The binder covered a surface made of helices, loops and strand residues on PTS sugar transporter subunit IIA from Phycisphaerae bacterium, where hydrophobic side chains lay among charged ones. All structures and binding outcomes described here were computed, and none was measured.

Target sequence: MTELTEYLTPERVVVLKSVTKADALGELVDVLVATDGGVSAEELIKEVWKREDLMSTGIGNGLAIPHVRMSGIRLAAMVVGVSRAGIDDYESLDKKPVHIIVLIAAPEGAHETYIRMLAKVADVLKEDTLRQAAIEADEPATIHRILTEGKA

Starting binder, a 92-residue minibinder: MKKEEELKKELEFLENKLIFLADKYQEVKEKLEELKRNGKENSEEYKEVKKEFYKLEEQFDIVMNEYLSVAFSNGDSEKIEDFLEYLDKKLQ

Predicted structure:
Amino acid sequence: MTELTEYLTPERVVVLKSVTKADALGELVDVLVATDGGVSAEELIKEVWKREDLMSTGIGNGLAIPHVRMSGIRLAAMVVGVSRAGIDDYESLDKKPVHIIVLIAAPEGAHETYIRMLAKVADVLKEDTLRQAAIEADEPATIHRILTEGKA
Amino acid sequence: MKKEEELKKELEFLENKLIFLADKYQEVKEKLEELKRNGKENSEEYKEVKKEFYKLEEQFDIVMNEYLSVAFSNGDSEKIEDFLEYLDKKLQ
């Protein structure tokens, strides 16, 4: 079991239907809002784009980690979206498509909580074999198991 | 070999930048809390320090992006978690 079990519930893992960055981010925000009734979708997507406009969160190796810190969030949350085909217009530092998007939402002023969650994502997604297994999985439950068990 | 050494040096540079930004973040955060305890949260000084706080968050996000990109590309990813845990503890 990885420490991602602490942050990632099965209902917050999706196989993305979207083919663009904007639609993918919207899809992940919708998942967060559907599973946390205290969060405004309008405010959340606005804050996500405010961060993305600073610098794209596509970090290479098919991975992007969009994140927000905002007052409307009471408990830090993580939502994972996977695109087998890849999101081509998600600008990434290695100029390759983004396949795994990890949205991190944290309370305002909880900088250390964001860092802690990021460390757990890095621990799991450091392994190319786990990234590839998640990308090739066809079902959210399989993706969740791969990420929380740390095994392809 | 030379590319591997350049990557390692870039990681060290980015890590040091993140440590510096974390230290500055803590200093500015403490100043905000001090001003608040002294009843100055409506002052121009508080407003200016708050702007610095948000600017530091933005700078940290940019450098963190660069760090993660370089760190994931070199295959020495176990250091990523250890370093991020160090930052987490520093920020507490």

The binder's second helix ran from the target's Arg51 and Arg69 across Leu54, Met55 and Ile59 to Leu63. Its third helix lay along the target from Glu112 to Lys126, while its first reached the target's His111. The starting design served as the initial running best.

The first variant changed Asp61 to Asn and Leu84 to Met, and it ranked far lower. In the second helix, Asp61 had formed salt bridges with the target's Arg51 and Arg69; in the third, Leu84 had rested against the target's Leu118 and Ala119. The variant could not be placed reliably on the target, so its contacts were unknown. Removing a negative charge between arginines was a plausible cause, though the methionine may have contributed.

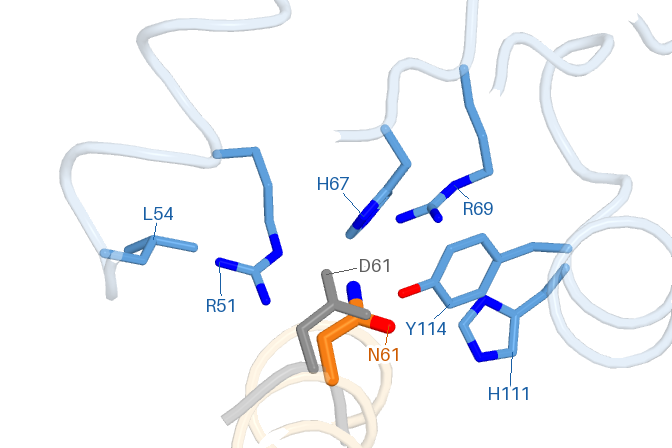
Asp61 to Asn near the target's Arg51, His67 and Arg69, with the old side chain gray, the new one orange and target residues blue. These views use one predicted model apiece and draw its polar contacts as dashes; some don't hold up in repeat predictions, and the text doesn't count them.

With Tyr25 to Val, Phe72 to Val and Glu85 to Asp, predicted affinity decreased. Phe72, in the second helix, had lain against the target's Leu63, Ala122 and Leu125, whereas valine only grazed Asn61, probably leaving that hydrophobic patch uncovered. The shorter Asp85 lost the salt bridge to the target's Lys120, while Val25 still touched His111. The binder's Asp61 also lost its bridge to Arg51.

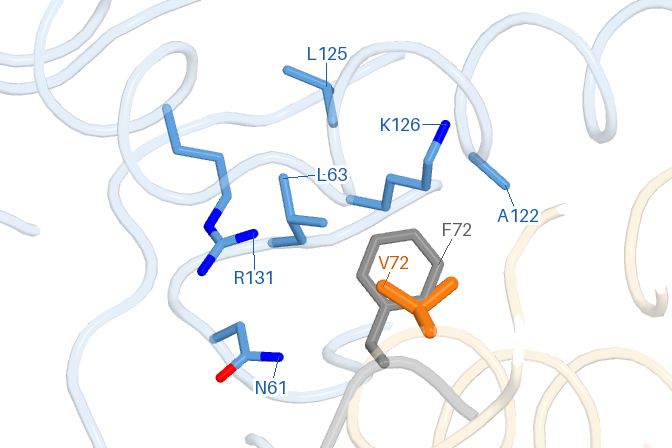
Phe72 to Val, with the target's Asn61, Leu63, Ala122 and Leu125.

Ser69 to Val and Glu78 to Asp left the ranking about level. Lacking a hydroxyl, Val69 gave up a hydrogen bond to the backbone of the target's Ile59 but stayed against Ile59 and Leu93. Asp78, in the third helix, formed a salt bridge with the target's Lys126, which glutamate had only brushed. The effects may have cancelled, or both may have been small, and neither substitution was kept.

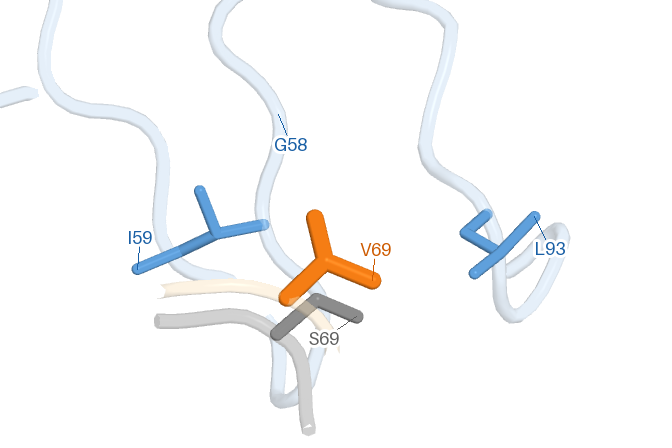
Ser69 to Val beside the target's Gly58, Ile59 and Leu93.

A variant combining Glu58 to His, Phe60 to Thr and Leu91 to Phe ranked much lower. Phe60 had covered the target's His111 and Ile115, and the small threonine scarcely reached His111. Phe91, at the end of the third helix, shifted from the target's Glu112 toward Ile115, while His58 stayed on Leu54. Salt bridges to the target's Arg69 and the hydrogen bond from the binder's Tyr54 to Glu108 also vanished, suggesting that this end of the interface had loosened.

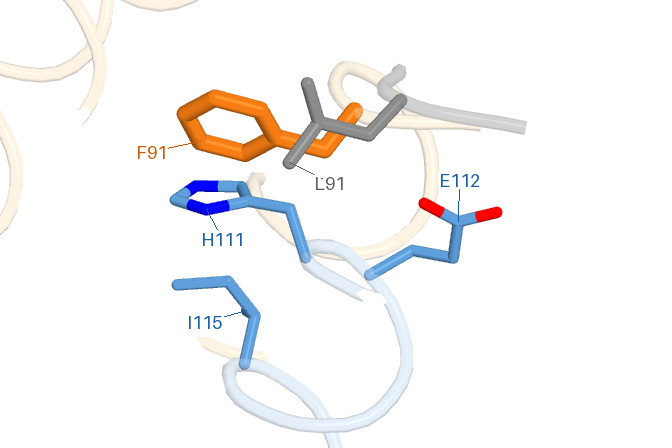
Leu91 to Phe, with the target's His111, Glu112 and Ile115.

Glu57 to Phe, Glu58 to Lys and Asp88 to Glu made little difference to predicted affinity, and the running best stood. In the second helix, Phe57 traded a salt bridge with the target's Arg69 for packing against Arg69 and His111. Lys58 still touched the target's Leu54 despite the reversed charge. The longer Glu88 kept the bridge to the target's Arg116 and also reached Glu112 and Ile115.

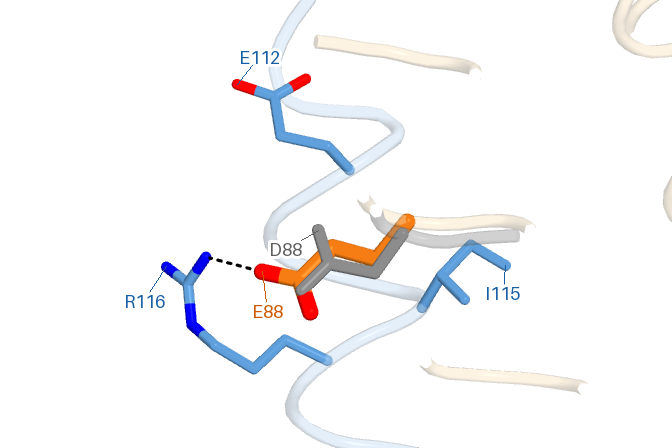
Asp88 to Glu near the target's Glu112, Ile115 and Arg116.

Next came Lys29 to His, Glu57 to Tyr and Ser73 to Gln, which ranked about the same and were not retained. Tyr57 lay against the target's Arg69 and His111 and hydrogen-bonded to the backbone of Gly109, again suggesting that the salt bridge from this position was replaceable. His29 in the first helix and Gln73 in the second made only glancing contact with target loops.

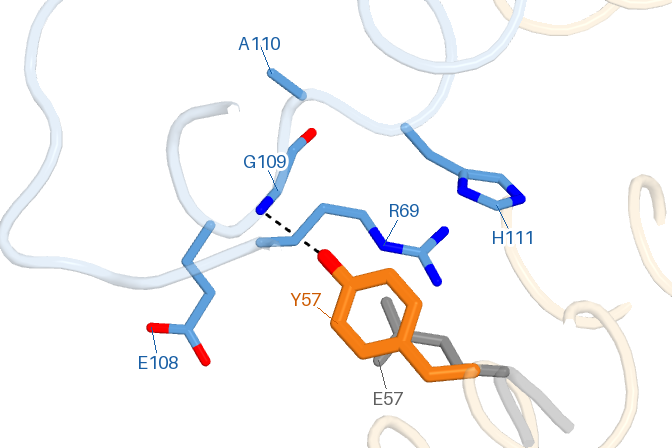
Glu57 to Tyr, with the target's Arg69, Gly109 and His111.

Changing Leu84 to Trp and Leu91 to Ser decreased predicted affinity. Tryptophan kept the target's Leu118 and Ala119 and added Ile115, but the small, polar Ser91 no longer touched His111. The binder's Glu85 also lost its bridge to the target's Lys120. The bulky ring may have shifted the third helix, or the serine may have covered too little surface.

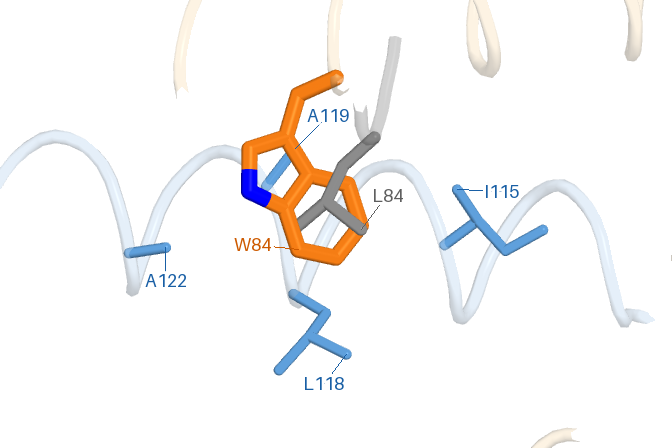
Leu84 to Trp against the target's Ile115, Leu118 and Ala119.

The variant with Glu57 to Gln and Glu81 to Lys ranked higher and became the running best. Glu81, in the third helix, had bridged to the target's Lys120 but sat close to the acidic Glu3 and Asp123. Lysine formed salt bridges with those acids, replacing likely repulsion with attraction. That seemed the likelier source of the gain, although Gln57, now packed against the target's Arg69 without a salt bridge, could have helped. The binder's Glu85 lost its bridge to Lys120 here too.

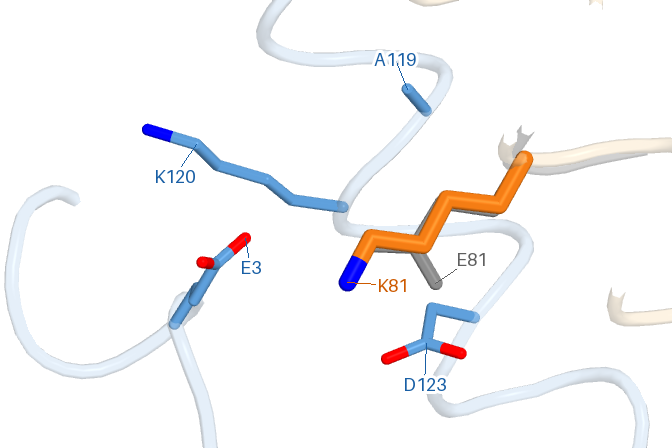
Glu81 to Lys among the target's Glu3, Lys120 and Asp123.

After Tyr25 to Leu and Leu91 to Ile, predicted affinity was essentially unchanged, and neither was carried forward. Leu25 still met the target's His111, suggesting that an aromatic ring was not essential there. Ile91 kept the target's Glu112 but left His111, as did the binder's Phe60. New contacts from the binder's Phe53 to Gly109 and Glu78 to Lys126 may have compensated.

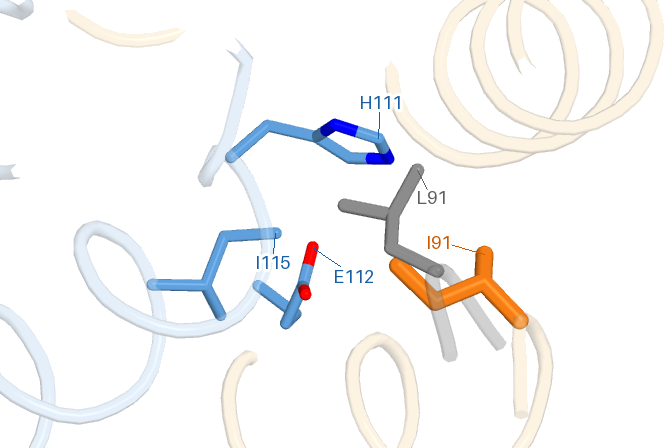
Leu91 to Ile near the target's His111, Glu112 and Ile115.

Asp61 to Glu, Ser77 to Ala and Lys81 to Ala together brought a large decrease in predicted affinity. Glu61 kept the bridge to the target's Arg69 but lost Arg51, suggesting that side-chain length mattered as well as charge. Ala81 could not pair with the target's Glu3 or Asp123, while Ala77 still touched Lys126. The losses at positions 61 and 81 could each have contributed.

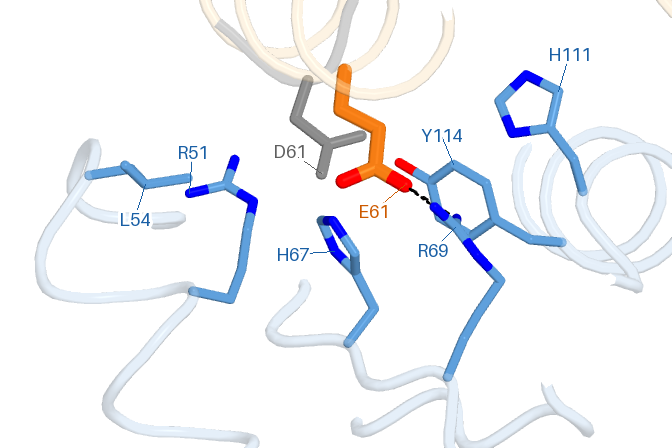
Asp61 to Glu, with the target's Arg51, His67 and Arg69.

A variant carrying Phe53 to Val, Glu58 to Met and Lys81 to Glu ranked lower. Glutamate again placed a negative charge beside the target's Glu3 and Asp123, supporting the inference that lysine suited this site. Met58 stayed on the target's Leu54, and Val53 lost a faint contact with Gly109. The binder's Tyr54 also lost its hydrogen bond to Glu108, so charge may not have been the whole explanation.

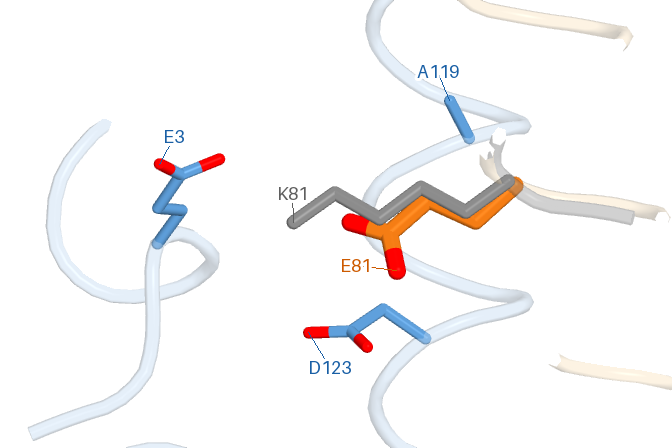
Lys81 to Glu beside the target's Glu3, Ala119 and Asp123.

For Glu85 to Lys and Leu91 to Met, predicted affinity decreased. Lys85 removed a negative charge near the target's Glu3 but found no lasting partner, and the neighbouring Lys81 lost its bridge to Glu3. The added positive charge may have disturbed that pairing. Met91, like phenylalanine earlier, touched the target's His111 and Ile115 and left Glu112.

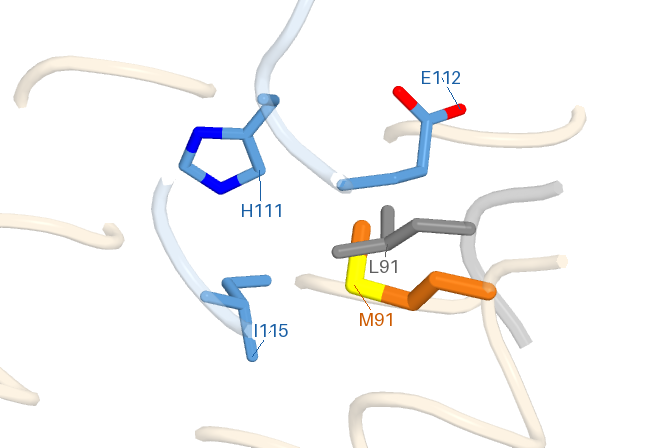
Leu91 to Met, with the target's His111, Glu112 and Ile115.

Tyr25 to Lys, Leu84 to Ile and Leu91 to Ile gave a lower-ranking design. Ile84, branched closer to the backbone, kept the target's Ile115 and Ala119 but lost Leu118. Lys25 exchanged packing on the target's His111 for a hydrogen bond, and Ile91 touched only Glu112. Since Ile91 had appeared in a neutral variant, the other substitutions were the stronger suspects.

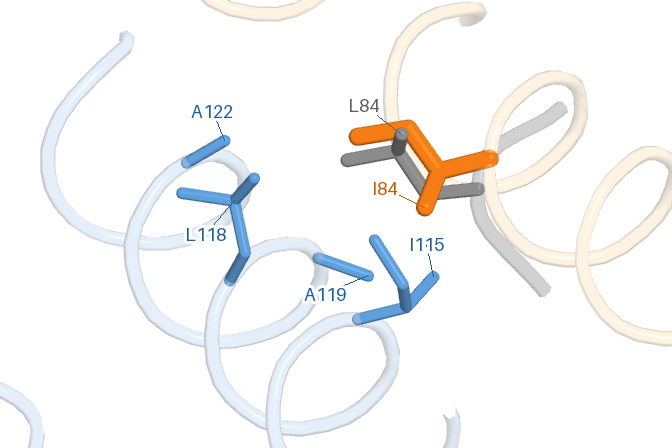
Leu84 to Ile near the target's Ile115, Leu118 and Ala119.

With Ser73 to Val, Ile80 to Val and Leu91 to Ile, predicted affinity increased, and this variant became the running best. Ser73 had merely grazed the target's Asn61, whereas valine settled against Leu93 and Asp94, plausibly extending the nonpolar contact. Val80, like isoleucine, only brushed the target's Ala122, and Ile91 this time preserved contact with His111 and Glu112. The binder's Ser69 lost its hydrogen bond to the Ile59 backbone, and Ser77 left Lys126. Val73 offered the clearest explanation but was not tested alone.

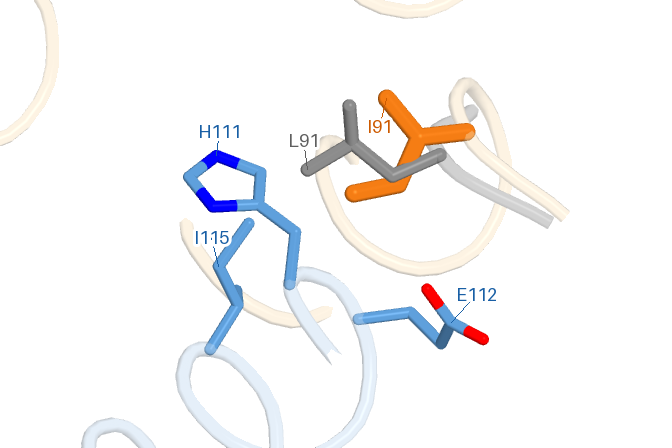
Leu91 to Ile beside the target's His111, Glu112 and Ile115.

The variant with Lys9 to Ala, Tyr25 to Phe and Asn65 to Met ranked lower. Position 9 had no lasting target contact either way, and Phe25 stayed on the target's His111. In the second helix, Met65 kept the target's Met55 and reached Thr57, His67 and Leu118, but it lost asparagine's hydrogen bond to the Ser56 backbone. The extra packing may not have made up for that polar contact.

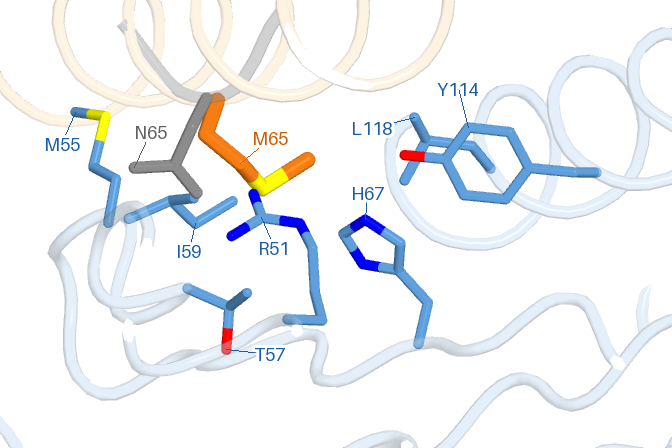
Asn65 to Met, with the target's Met55, Thr57, His67 and Leu118.

The best design overall carried Glu57 to Gln, Ser73 to Val, Ile80 to Val, Glu81 to Lys and Leu91 to Ile. It ranked higher than the start, and its interface was predicted with confidence.

Final binder: MKKEEELKKELEFLENKLIFLADKYQEVKEKLEELKRNGKENSEEYKEVKKEFYKLQEQFDIVMNEYLSVAFVNGDSEKVKDFLEYLDKKIQ

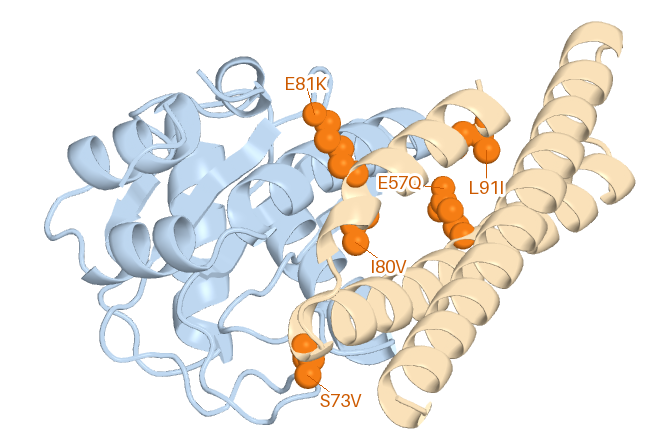
The final complex, with the target pale blue, the binder pale orange and side chains that differ from the start as orange spheres.

Although every substitution was tested alongside others, the predictions favored a consistent pattern. For polar contacts, they favored Asp61 between the target's Arg51 and Arg69, Asn65 at the Ser56 backbone, Lys81 facing Glu3 and Asp123, and an acid at position 88 beside Arg116. For packing, they favored Phe60 on the target's His111 and Ile115, Phe72 on Leu63 and Ala122, Leu84 on Leu118 and Ala119, Val73 by Leu93, and leucine or isoleucine at position 91. The binder's positions 57 and 69 appeared more tolerant. The predictions argued against shrinking either phenylalanine, replacing Asp61, Asn65 or Leu84, and placing an acid at position 81 or lysine at position 85.